A minibinder against TsaE

The target is the tRNA threonylcarbamoyladenosine biosynthesis protein TsaE from Bdellovibrionales: MSPESVALKDLPQWVAAHGDLFSEPNLILLSGEMGAGKTTLVSAVVQWLGGSKEGVSSPTFALHHQYKTPKIVVDHMDLYRLENDQDLESSGFFEVLADSDHLCFLEWSNRIEESFYQSQRSKVYVIDLKKGAKEDVREIRVRPLFQMKT

The starting binder has 73 residues: DSEEDEDEREHRELIEFFRDLMENAEEMTEEEVYRLMDEFEDENKDMSPSQRQLFRRMKRVFEAVFARRRRRQ

The site combines hydrophobic Phe94 and Phe116, acidic Asp85, Glu89, Glu95 and Asp99, and a largely polar stretch from Ser115 to Ser122. Binder helix 3 covers the phenylalanines and acids, while helix 1 meets the polar stretch. Throughout, residues numbered above 73 are the target's and the rest are the binder's. All structures and outcomes are predictions, untested by experiment.

We begin with H11G, I15W and Q53K. His11 and Ile15 rest on Ser115, Ile15 also meets Gln118, and Gln53 grazes Asp85. With these mutations applied, contact with the target should weaken sharply. No reliable placement emerges, perhaps because glycine loosens helix 1 or tryptophan crowds it.

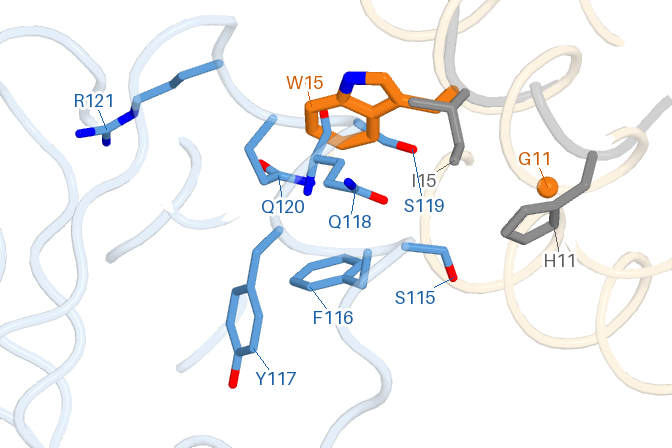
I15W and H11G overlaid on the earlier pose near target Ser115 and Gln118, with old side chains gray, new ones orange and target residues blue. In every panel, a dashed line is a polar contact in that particular model; only those that persist from model to model count as bonds in the text.

Next come Q53H, at the edge of Asp85, and A64K, where alanine lies against Glu95. For predicted binding, the pair is highly detrimental. The binder's position becomes uncertain; lysine may lack room despite its complementary charge.

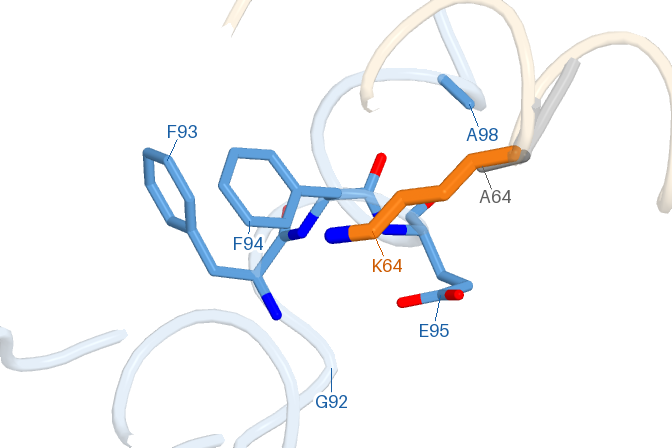
A64K overlaid on the earlier pose, near target Phe94 and Glu95.

R60H and A64S replace that alanine and an arginine that covers Phe94 and pairs with Glu89 and Glu95. They are expected to weaken the complex. Ser64 still meets Glu95, but His60 keeps only Phe94, so the lost salt bridges are a likely cost.

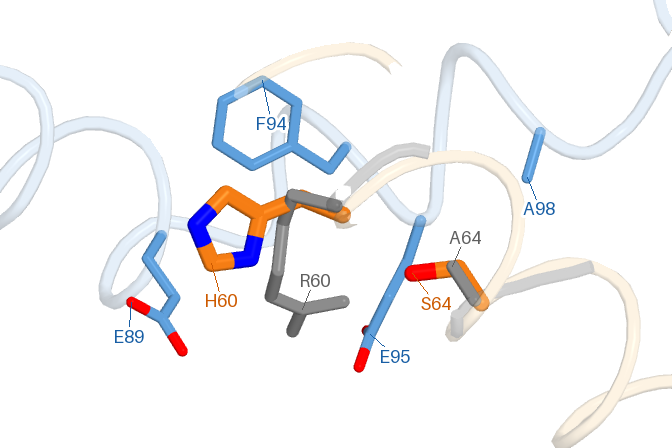
R60H and A64S beside target Glu89, Phe94 and Glu95.

R57Y replaces an arginine that pairs with Asp85 and touches both phenylalanines. Carrying it, the binder improves in predicted binding, and this becomes the working design. Tyr57 keeps those neighbours, hydrogen-bonds to Asp85 and also reaches Leu88 and Ile112. Its ring probably fills the hydrophobic patch well enough to repay the lost salt bridge.

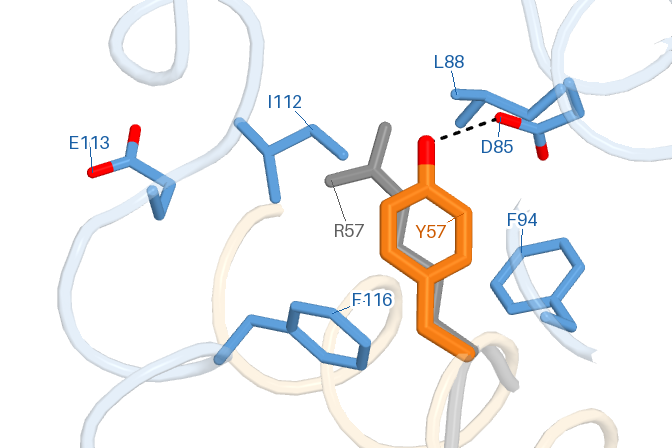
R57Y among target Asp85, Leu88, Phe94, Ile112 and Phe116.

I15G and Y57V change that tyrosine and the isoleucine on Ser115 and Gln118. When both are applied, contact should weaken greatly. No convincing complex forms in the model, plausibly because both helices lose packing surface.

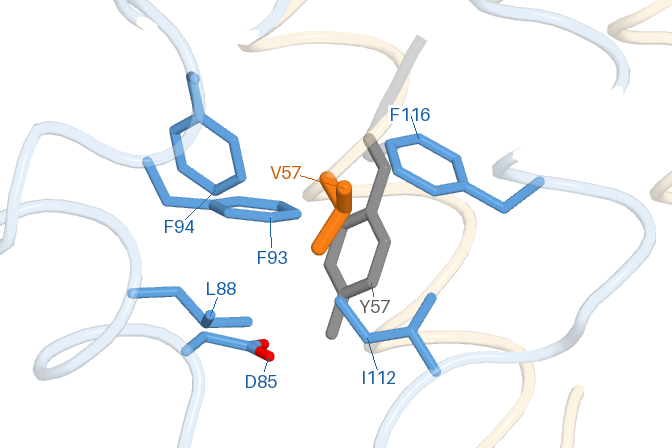
Y57V with target Leu88, Phe94 and Phe116.

Another candidate combines H11R, L54N and R72K. His11 touches Ser115, Leu54 lies on Ser115 and Phe116, and Arg72 brushes Asp101. For predicted binding the set is beneficial, and all three are kept. Asn54 hydrogen-bonds to Ser115 and meets Glu113 and Phe116, while Arg11 only skims the target and Lys72 makes no lasting contact. The polar match at 54 looks the likeliest contributor, though it is not isolated.

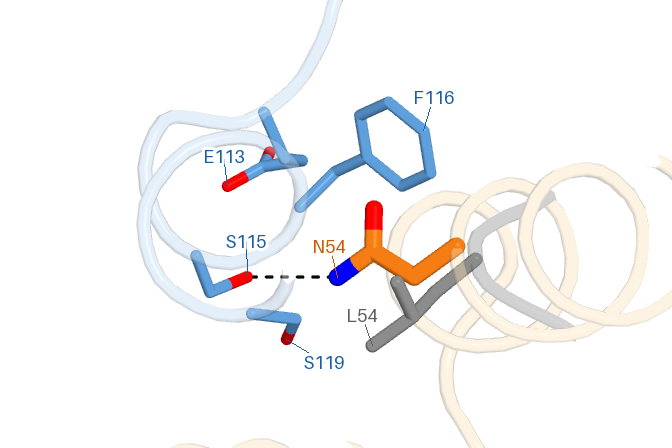
L54N beside target Glu113, Ser115 and Phe116.

I15L, N54R and A64E alter that asparagine, the alanine on Glu95, and the isoleucine now touching Ser115, Gln118 and Phe146. They are expected to weaken the complex severely. The binder cannot be placed reliably. Glutamate may repel Glu95, and arginine may be too long for position 54.

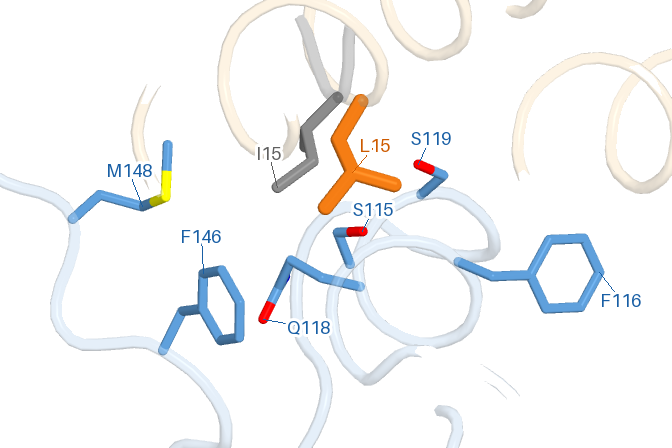
I15L overlaid on the earlier pose, near target Ser115, Gln118 and Phe146.

Now take F18Y, R19L and V61L. Phe18 and Arg19 touch Ser119, Arg19 also meets Ser122, and Val61 sits against Phe94, Leu97 and Phe116. Carrying these, the binder is greatly impaired in modelled binding. Tyr18 stays on Ser119, Leu19 merely grazes Gln118, and Leu61 meets Leu97 and Ala98 but neither phenylalanine, suggesting a poorer hydrophobic fit.

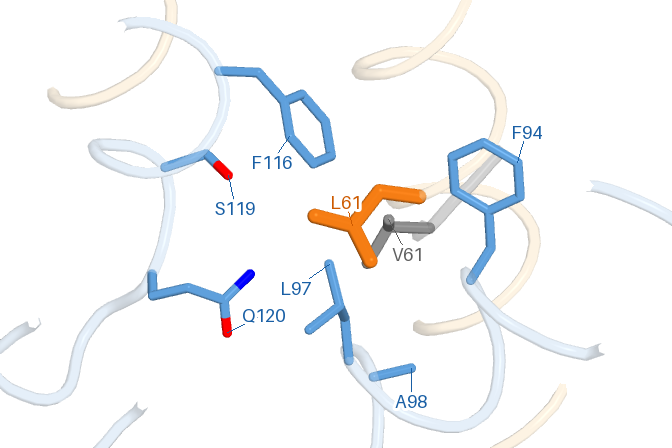
V61L among target Phe94, Leu97, Ala98 and Phe116.

F18L and N54M replace the ring on Ser119 and the asparagine bonded to Ser115. With them, contact should weaken. Leu18 hardly reaches Ser119, and Met54 lies on Ser115 and Phe116 without the hydrogen bond or the Glu113 contact. Either mutation could be responsible.

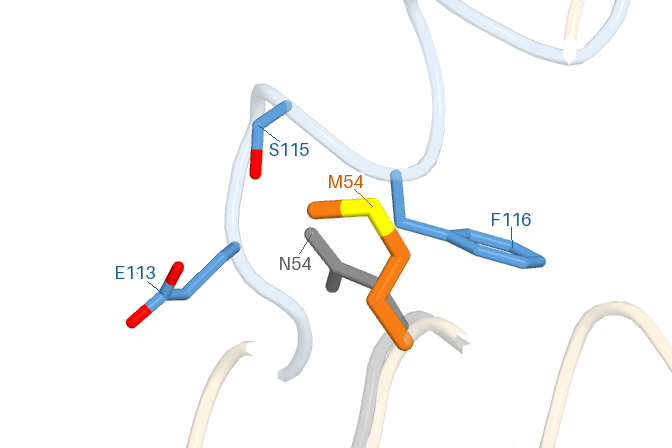
N54M beside target Glu113, Ser115 and Phe116.

F18S, R19Q and S50N change both of those helix 1 neighbours of Ser119, plus a serine hydrogen-bonded to Glu113. For predicted binding they are about neutral, and the working design stands. Ser18 bonds to the backbone of Ser119, and Gln19 to that of Gln118 and Arg121. Asn50 touches Glu113 without bonding, so gains and losses may cancel.

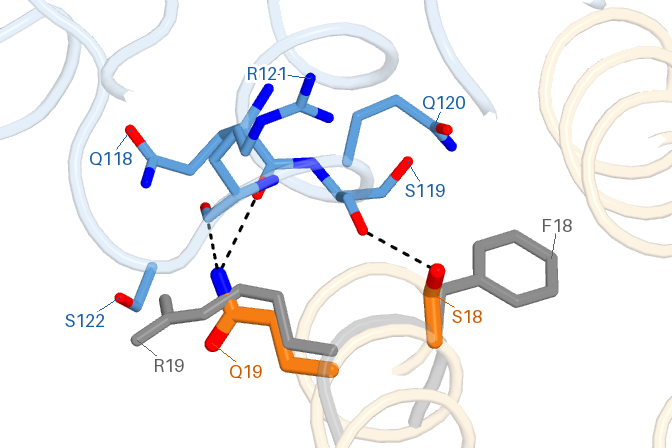
R19Q and F18S along target Gln118, Ser119 and Arg121.

F18Y and Y57I alter the ring on Ser119 and the tyrosine spanning Asp85 and the hydrophobic patch. The pair is expected to weaken the complex greatly. Tyr18 gains a hydrogen bond to Gln120, but Ile57 loses Asp85 and Leu88, presumably lacking tyrosine's reach and hydroxyl.

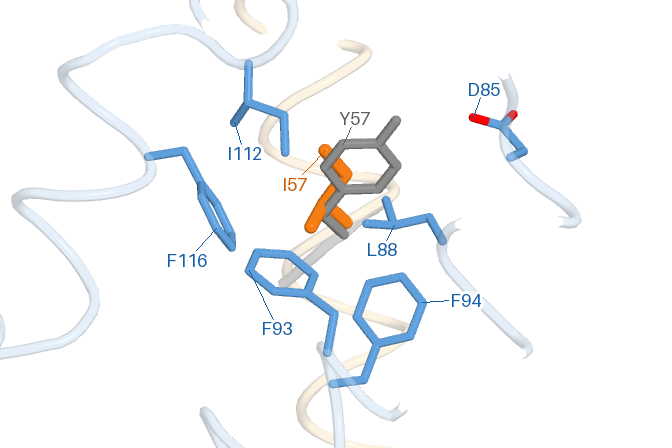
Y57I with target Asp85, Leu88, Phe94 and Ile112.

F18Y returns with R60K, replacing the phenylalanine on Ser119 and the arginine on Glu89, Phe94 and Glu95. Carrying both, the binder improves in predicted binding and becomes the working design. Tyr18 again bonds to Gln120, while Lys60 keeps Phe94 and the Glu89 salt bridge but gives up Glu95. The new hydrogen bond may pay off when Tyr57 is present, though the two mutations cannot be separated.

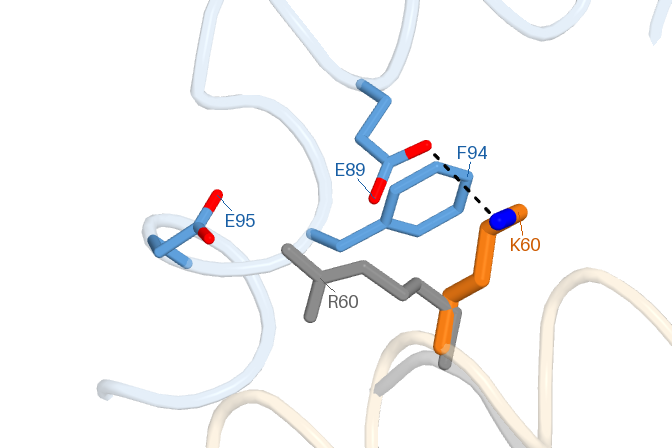
R60K beside target Glu89, Phe94 and Glu95.

Y18Q and A64M change the tyrosine bonded to Gln120 and the alanine on Glu95. When they are applied, contact should weaken markedly. Gln18 bonds to Ser119 instead, and Met64 adds Phe94. Since serine at 18 is tolerated in an earlier candidate, I suspect bulk at 64, although the contacts show no clash.

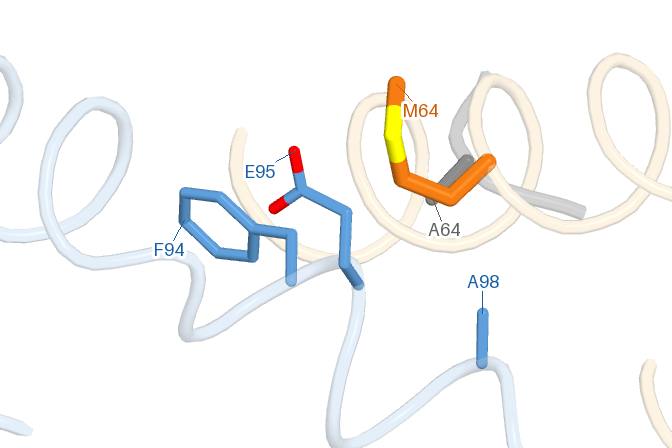
A64M against target Phe94, Glu95 and Ala98.

R19K and N54D replace an arginine now bonded to the backbone of Gln118 and Arg121, and the asparagine bonded to Ser115. For computed binding the pair is roughly neutral, and it is not kept. Both new residues preserve those hydrogen bonds, which probably explains the tolerance.

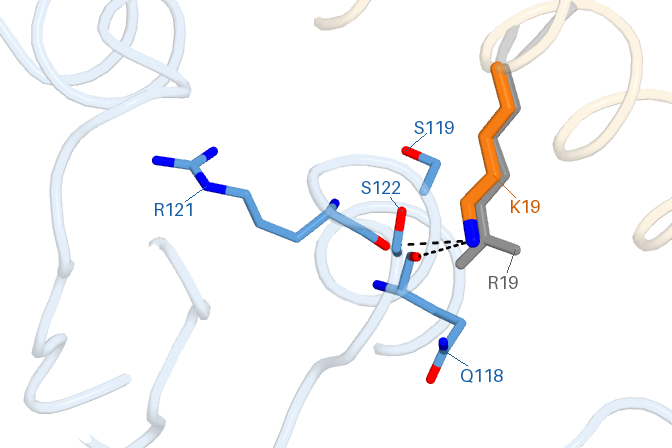
R19K along target Gln118, Ser119 and Arg121.

E16S, R19L and Y57I involve a glutamate with no stable target contact, that same arginine, and the tyrosine bonded to Asp85. They are expected to leave the complex far weaker. Ser16 stays clear of the target, Leu19 loses the backbone bonds, and Ile57 keeps only the phenylalanines. Both helices seem to lose anchoring.

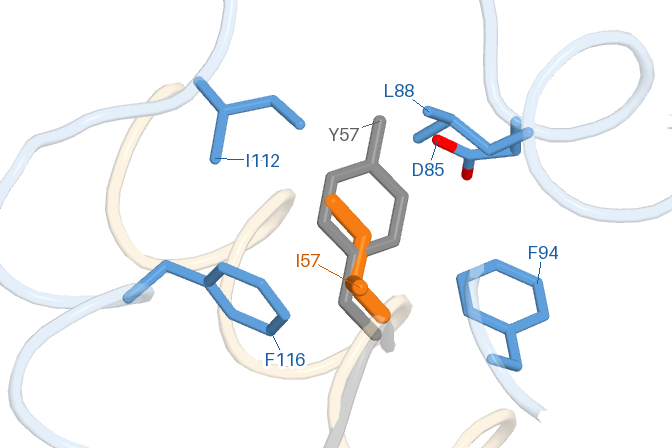
Y57I with target Asp85, Phe94 and Phe116.

Consider R19L, Q53S and R68D. Arg19 holds the target backbone, Gln53 skims Arg111 through Glu113, and Arg68 pairs with Asp99 and bonds to the backbone of Glu95. Carrying these mutations, the binder is severely impaired in predicted binding. No dependable pose results; aspartate probably repels Asp99, and leucine's side chain cannot hydrogen-bond.

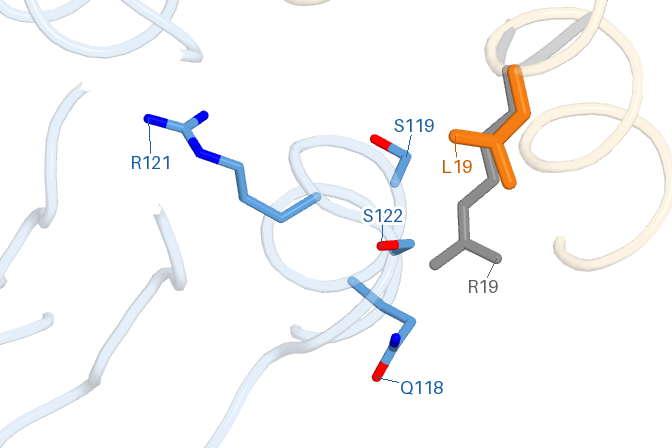
R19L overlaid on the earlier pose, near target Gln118 and Arg121.

The best design carries H11R, F18Y, L54N, R57Y, R60K and R72K, and is predicted to bind far better than the start: DSEEDEDERERRELIEFYRDLMENAEEMTEEEVYRLMDEFEDENKDMSPSQRQNFRYMKKVFEAVFARRRRKQ

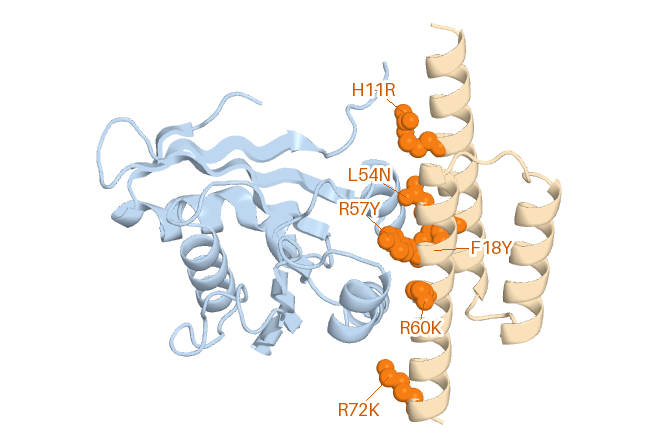
The final complex, with the target pale blue, the binder pale orange and side chains that differ from the start as orange spheres.

The predictions favor a tyrosine at binder position 57 that covers the hydrophobic patch and bonds to Asp85; this is the only mutation tested alone. More tentatively, they favor compact residues at 61 and 64, positive ones at 60 and 68 facing Glu89 and Asp99, and a short hydrogen-bonding residue at 54 for Ser115. On helix 1 they favor isoleucine at 15, tyrosine at 18 for Gln120, and a long hydrogen-bond donor at 19 for the target backbone. They argue against valine or isoleucine at 57, leucine at 19, large residues at 64, and acids at 64 or 68, where the target is already negative.